Q: The target is a zinc ribbon domain-containing protein from Burkholderiales.

Target sequence: MAVGIAAVVSCMGGESKPGASEKTPEQLAAEEAACKADLQCWGDKNLIRATFACVPEVERQAKYSHKWIDGTLEPKFERFRWANKEHSVLTYLGDKVQFQNGFGAYQNVSYQCDYDPVAGKVLAVRTAAGRL

Starting binder sequence: DEELRKELARRYLIFFYNLFEKYEKGETSAKTSEEFFELADRLFGGNHSPIEKEAFEEAKAEFRVLFEEYMAAAA

This is the structural model for those sequences.
Amino acid sequence: MAVGIAAVVSCMGGESKPGASEKTPEQLAAEEAACKADLQCWGDKNLIRATFACVPEVERQAKYSHKWIDGTLEPKFERFRWANKEHSVLTYLGDKVQFQNGFGAYQNVSYQCDYDPVAGKVLAVRTAAGRL
Amino acid sequence: DEELRKELARRYLIFFYNLFEKYEKGETSAKTSEEFFELADRLFGGNHSPIEKEAFEEAKAEFRVLFEEYMAAAA
Repeated sequence: MAVGIAAVVSCMGGESKPGASEKTPEQLAAEEAACKADLQCWGDKNLIRATFACVPEVERQAKYSHKWIDGTLEPKFERFRWANKEHSVLTYLGDKVQFQNGFGAYQNVSYQCDYDPVAGKVLAVRTAAGRL
Repeated sequence: DEELRKELARRYLIFFYNLFEKYEKGETSAKTSEEFFELADRLFGGNHSPIEKEAFEEAKAEFRVLFEEYMAAAA
């Protein structure tokens, strides 16, 4: 019963959608639900919001100075995976920062940031010496 | 096609974020959001295919939303 109703809702966008640029609220919700279920879609969609939120938290892990070594066309988080698929939470991963140690030398650091796009919040950040 | 346009738009979003980092550090000539997007338009240039231009405009529209969200949260 519910499956048939969902299919009908997906098909009923025609009247209020006279072209590809206008979508009904039901079509938008279905597209978001499909994206949330697809790691590549959800990770790509939320990359920039996650980057805005995660970068300050990664920087806060440095005991001394830090410097970012990403190129101007490189994302700071190059990989992502599910942290909790049921709750649409992602882990974004990168290795483009260096932290200064107690002797003043800069060392490569890998980082992981658990980001909840629905809540718009960072849930956890982890760093480790070295690259991914 | 639509898949190519979306892939290009994702790459252009990374461009916008990286330019924003320079803007926030005072490393560009732009001092306002309007000047930031004008600078981005100049750096993109005019020698692009129609699908590249469409993808750039799509990414620009999306980044405007993200820019405003970030600036509101930082205030």

A: Every structure here is computed, and each gain or loss in binding is a prediction that no measurement has confirmed.

Q: What happens with Arg10 to Leu and Tyr17 to Thr, both in the binder's first helix?

A: The variant gives a predicted loss. Arg10 forms a salt bridge with the target's Asp44, whereas uncharged leucine only grazes Asp44 and Leu47. Tyr17 lies across the target's helical residues Ile48, Thr51 and Phe52, but the smaller threonine reaches only Phe52, and the binder shifts. Either mutation could be responsible, so the starting design stays.

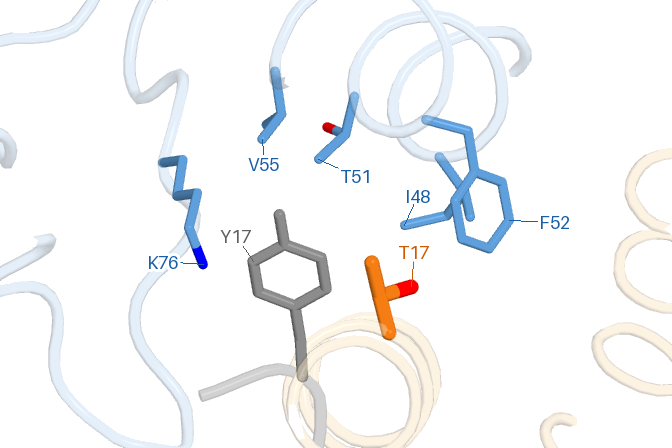
Tyr17 to Thr near the target's Ile48, Thr51 and Phe52, with the old side chain gray, the new one orange and target residues blue. Dashes in these pictures mark polar contacts in a single prediction; the text follows the consensus of the predictions, so the two can differ.

Q: What about Arg10 to Lys with Glu69 to Asp, in the third helix?

A: Predicted binding is essentially unchanged. Both mutations preserve charge: Lys10 still pairs with the target's Asp44, and Asp69 with its Arg49. Neither is carried forward.

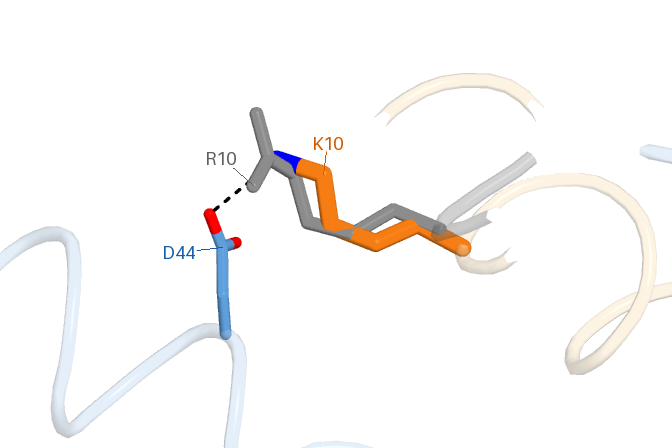
Arg10 to Lys beside the target's Asp44.

Q: And Tyr17 to Val with Leu66 to Trp, in the first and third helices?

A: A large loss is predicted. The binder has no reliable placement, so its new contacts are unknown. Valine may be too short to replace the tyrosine ring, while tryptophan may crowd the spot where Leu66 rests against the target's Ile48 and Arg49.

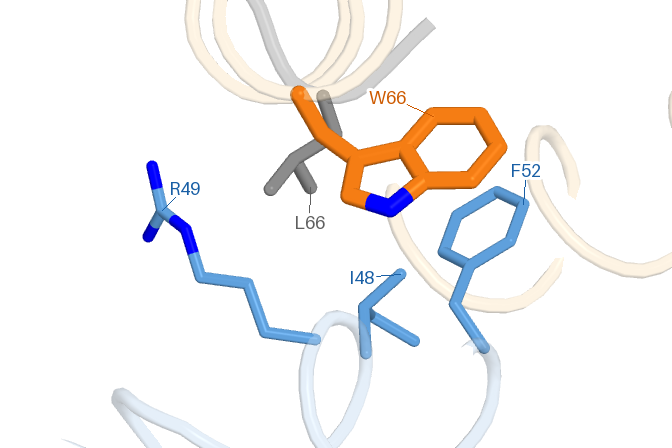
Leu66 to Trp near the target's Ile48, Arg49 and Phe52, with the variant overlaid on the earlier pose.

Q: How does the binder take Leu13 to Phe with Val65 to Pro?

A: With a large predicted loss, and no dependable binding position. Leu13 sits against the target's Ile48, where a ring might not fit. Val65 only brushes the target's Arg49, but proline lacks the backbone hydrogen that helices rely on and could distort the third helix.

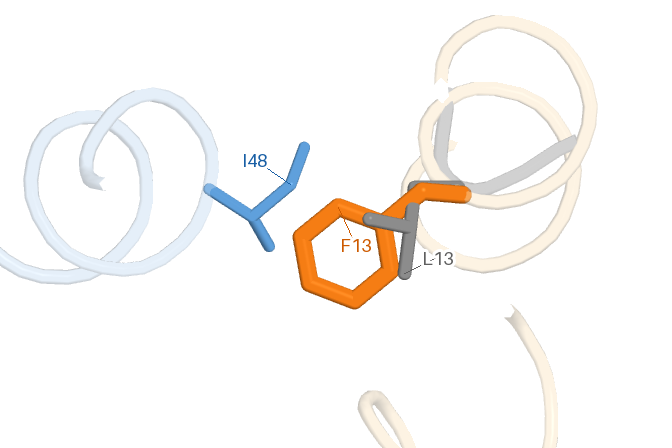
Leu13 to Phe beside the target's Ile48, with the variant overlaid on the earlier pose.

Q: What comes of Glu21 to Phe, in the first helix, with Leu66 to Pro?

A: This too is a large predicted loss, with the binder's position uncertain. Glu21 lies near the like-charged Asp70 of a target loop but forms a salt bridge with its Lys76, which phenylalanine cannot do. Proline may disrupt the third helix, so the result says little about a ring at 21.

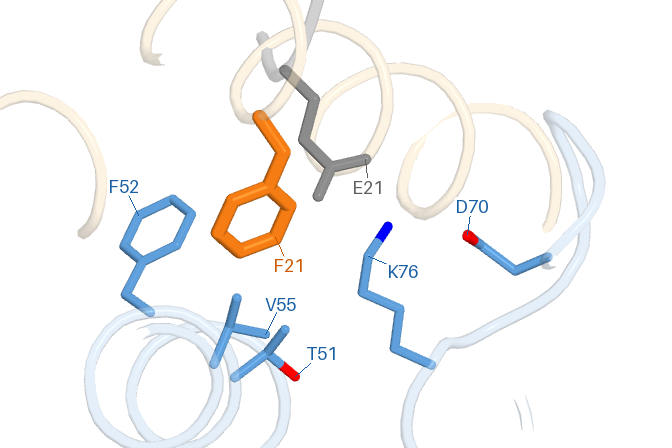
Glu21 to Phe near the target's Val55, Asp70 and Lys76.

Q: Suppose Tyr17 to Lys comes with Glu21 to Gln?

A: The predicted loss is large, and no convincing complex emerges. Lysine would put a charge where Tyr17 covers a mostly nonpolar target patch, and neutral glutamine gives up the salt bridge to the target's Lys76.

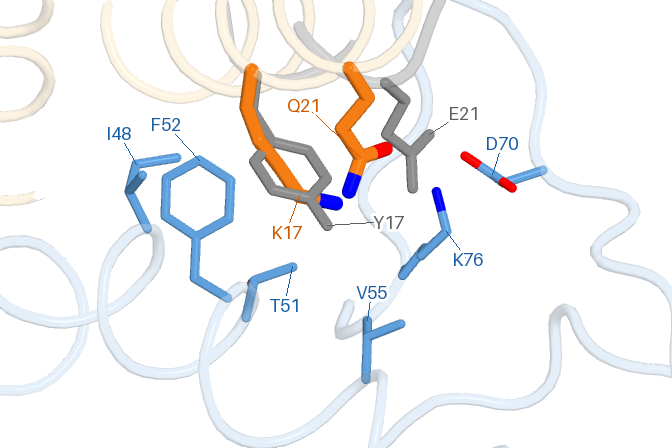
Tyr17 to Lys and Glu21 to Gln near the target's Ile48, Phe52, Asp70 and Lys76.

Q: What about Leu13 to Phe again, now with Leu66 to Gln?

A: It brings a large predicted loss. Both leucines contact the target's Ile48, and the variant cannot be placed with confidence. Extra bulk at 13 or a polar amide at 66 could spoil that hydrophobic fit.

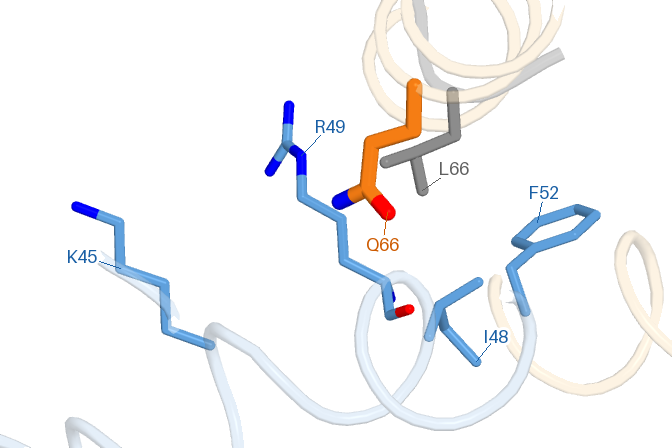
Leu66 to Gln near the target's Ile48, Arg49 and Phe52, with the variant overlaid on the earlier pose.

Q: And Tyr17 to Asp with Glu69 to Ala?

A: The prediction is a large loss, without a trustworthy pose. A short, charged aspartate seems ill suited to the target's Ile48 and Phe52, and alanine cannot keep the salt bridge to its Arg49.

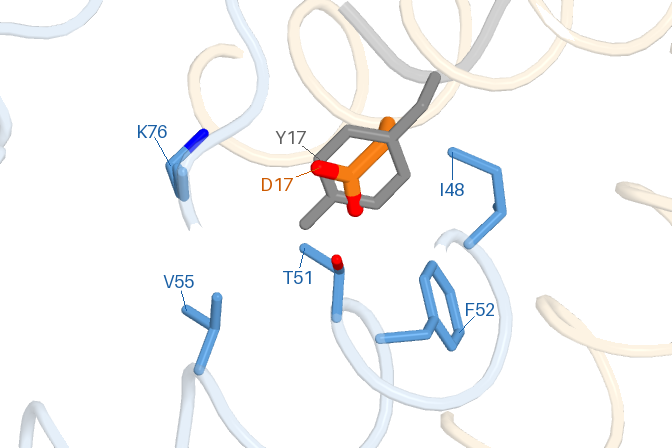
Tyr17 to Asp near the target's Ile48, Thr51 and Phe52.

Q: What if Tyr17 to Asp is paired with its helix neighbor, Lys22 to Glu?

A: Again there is a large predicted loss and no clear placement. Lys22 has no lasting contact with the target, so the missing tyrosine is the likelier cause, though an effect of the charge reversal cannot be excluded.

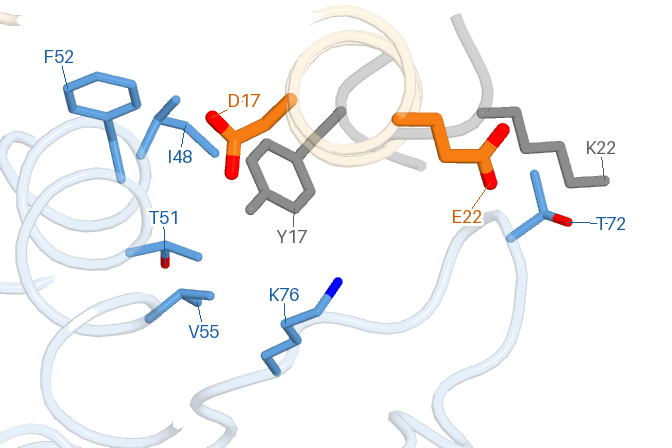
Tyr17 to Asp and Lys22 to Glu, shown with the target's Ile48, Phe52, Thr72 and Lys76.

Q: How do Ile14 to Val, in the first helix, and Leu66 to Asp fare?

A: They produce a large predicted loss, leaving the pose unresolved. Ile14 nestles against Leu73 and Pro75 in the target's loop, and valine has less reach. Aspartate at 66 would bring a charge against the target's Ile48, plausibly the harsher change.

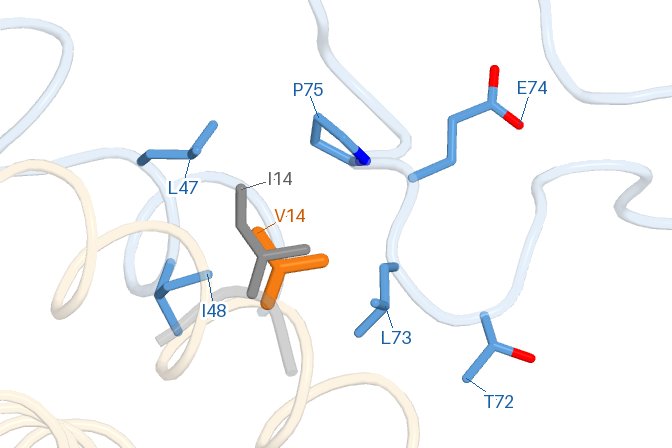
Ile14 to Val near the target's Leu73 and Pro75.

Q: What of Phe15 to Leu, in the first helix, with Tyr70 to His, in the third?

A: The pair gives a predicted gain. Phe15 has no consistent target contact, while Leu15 meets Thr72 and Leu73 in the target's loop. His70 keeps the contact Tyr70 makes with the target's Phe52. The added nonpolar contact could explain the gain, though the two mutations are not separated. Both carry forward in the best design so far.

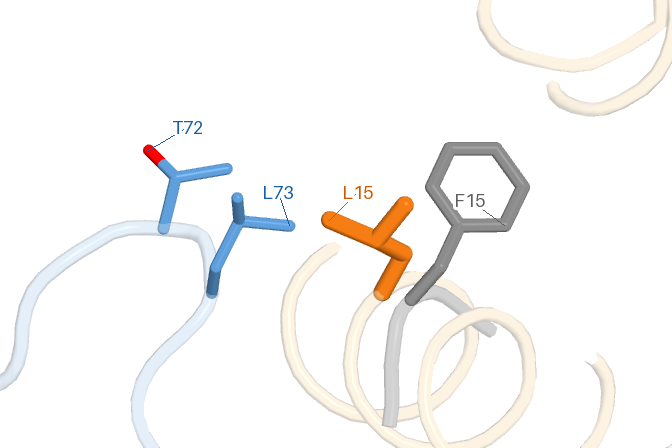
Phe15 to Leu beside the target's Thr72 and Leu73.

Q: On that design, what do Glu69 to Asp and His70 to Trp do?

A: They lead to a large predicted loss. Asp69 still pairs with the target's Arg49, and Trp70 still touches its Phe52. The binder's Leu66 also gains contact with Phe52, while Tyr17 loses the target's Ile48. These small changes hardly explain the size of the loss. Since Asp69 appears in an earlier neutral variant, the bulky tryptophan is the stronger suspect.

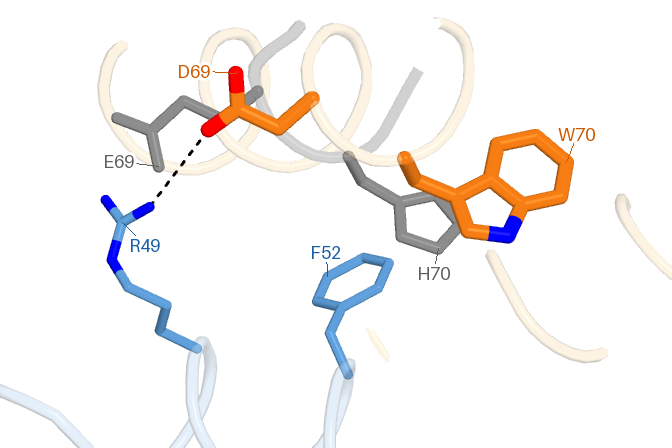
His70 to Trp and Glu69 to Asp beside the target's Arg49 and Phe52.

Q: And Asn18 to Asp, in the first helix, with Phe63 to Met, in the third?

A: A large predicted loss follows. Asn18 hydrogen-bonds to the backbone of the target's Thr72, but aspartate, lacking the amide's donor group, only skims the loop. Phe63 spans the target's Ile48 and Phe52, whereas methionine keeps only Phe52. The binder shifts, with Ile14 moving from the target's Pro75 to Ile48, and Leu66 from Ile48 to Phe52. Both original side chains may help hold it in register.

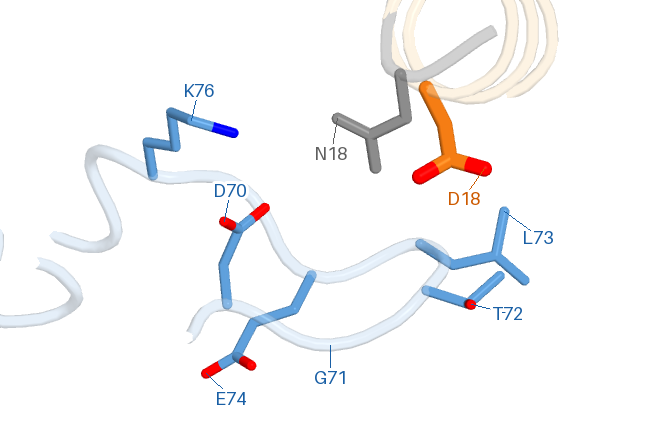
Asn18 to Asp near the target's Thr72, Leu73 and Glu74.

Q: What happens when Arg10 to Lys comes with Phe56 to Tyr, in the third helix?

A: This time the result is a predicted gain. In the best design so far, Arg10 touches the target's Asp44 without a salt bridge, and Lys10 forms one. Neither residue at 56 steadily contacts the target. The restored charge pair may help, but Lys10 also appears in the neutral variant, so an indirect effect of Tyr56 is possible. Both are kept.

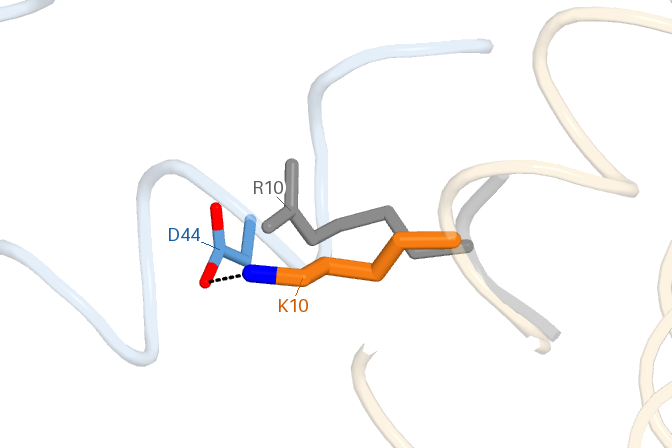
Arg10 to Lys beside the target's Asp44.

Q: What about Tyr17 to Ile with Glu69 to Leu?

A: The variant shows a large predicted loss and has no credible pose. Isoleucine is hydrophobic but may lack the ring's breadth over the target's Ile48, Thr51 and Phe52. Leucine also forfeits the salt bridge to the target's Arg49.

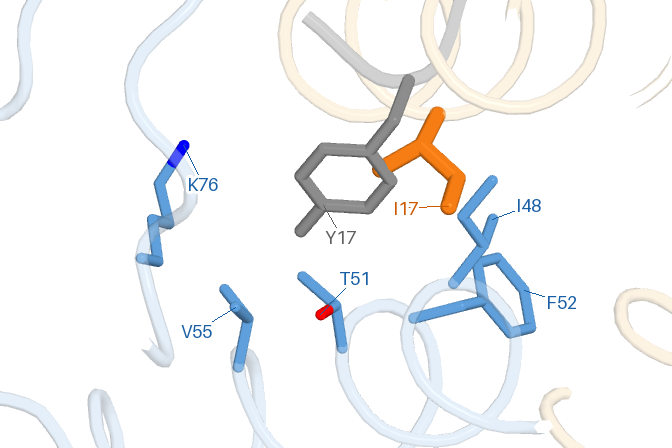
Tyr17 to Ile near the target's Ile48, Thr51 and Phe52.

Q: And Glu21 to Tyr with Leu66 to Ile?

A: A gain is predicted. Tyr21 gives up the salt bridge to the target's Lys76, but lies against its Val55 and the strand residue Trp68, hydrogen-bonding to Glu59 and Trp68. A ring with a hydroxyl seems to suit this mixed surface. Ile66 keeps the target's Ile48 and Arg49 and adds Phe52, although Tyr17 loses Ile48. Either mutation may contribute, and both join the best design so far.

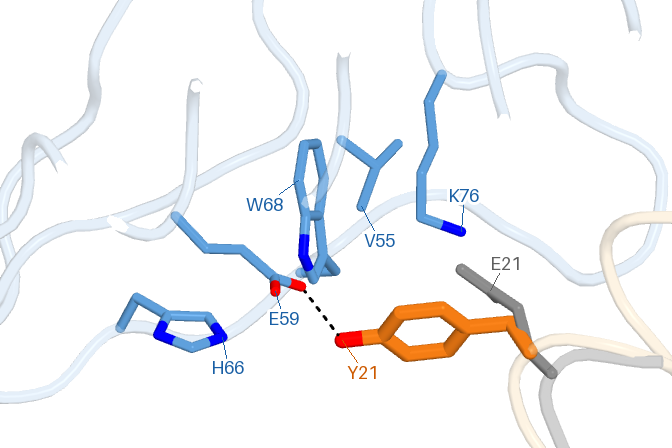
Glu21 to Tyr near the target's Val55, Glu59, Trp68 and Lys76.

Q: From there, what do Asn18 to Ile and Ile66 to Glu give?

A: A large predicted loss, with the binder's placement in doubt. Asn18 now hydrogen-bonds to the backbone of the target's Thr72 and Glu74, which an isoleucine side chain cannot do. Glutamate at 66 would sit near the target's Arg49, but also against the nonpolar Ile48 and Phe52.

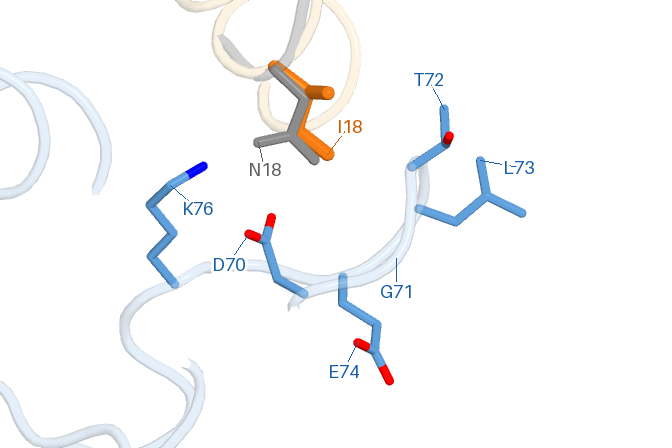
Asn18 to Ile near the target's Thr72 and Glu74, with the variant overlaid on the earlier pose.

Q: How about Lys10 to Arg with Tyr21 to Gln?

A: That comes out as a predicted loss. Arg10 keeps the salt bridge to the target's Asp44 but lies less snugly against it. Gln21 hydrogen-bonds to the target's Lys76 and loses the tyrosine's contacts with Val55, Glu59 and Trp68, probably the greater cost. Neither mutation is kept.

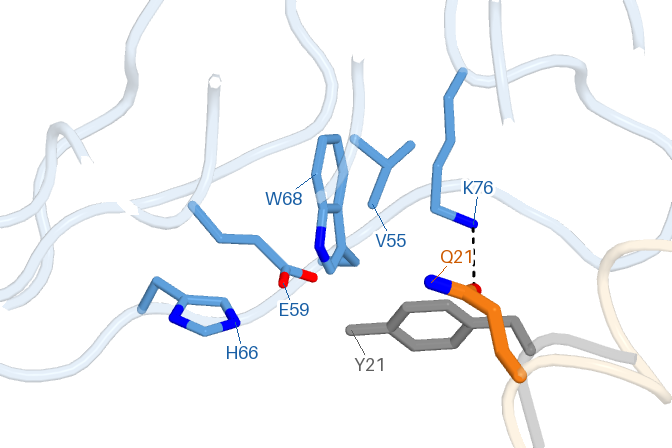
Tyr21 to Gln near the target's Val55, Glu59, Trp68 and Lys76.

Q: Which design is best overall?

A: The one carrying Arg10 to Lys, Phe15 to Leu, Glu21 to Tyr, Phe56 to Tyr, Leu66 to Ile and Tyr70 to His. It shows a large predicted gain over the start, with a confidently modelled interface.

Final sequence: DEELRKELAKRYLILFYNLFYKYEKGETSAKTSEEFFELADRLFGGNHSPIEKEAYEEAKAEFRVIFEEHMAAAA

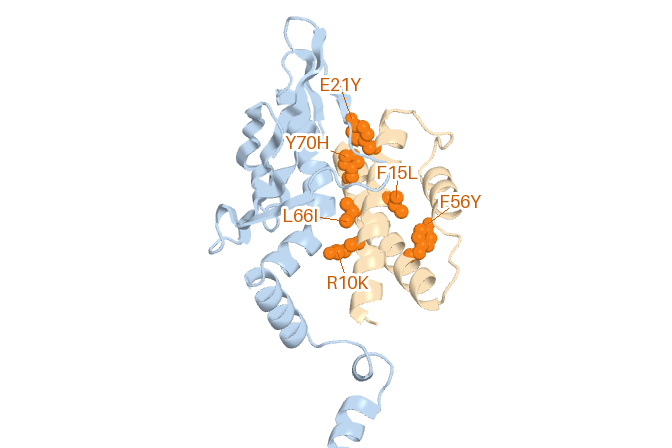
The whole final complex, with the target pale blue, the binder pale orange and side chains that differ from the start as orange spheres.

Q: What does this target want from a binder?

A: The predictions favor nonpolar and aromatic cover over the target's Ile48 and Phe52, supplied by the binder's Leu13, Tyr17, Phe20, Phe63, Ile66 and His70. Along the target's loop, they favor aliphatic side chains at binder positions 14 and 15, and an asparagine at 18 to hydrogen-bond with the backbone. Tyrosine at 21 extends the interface to the target's Val55, Glu59 and Trp68. A positive residue at 10 and a negative one at 69 complement the target's Asp44 and Arg49.

Because the mutations come in pairs, individual blame is inferred. Still, the predictions argue against replacing Tyr17 or Asn18, putting polar or charged residues at 66, adding bulk at 13, 66 or 70, removing the charges at 10 and 69, or placing proline in the third helix.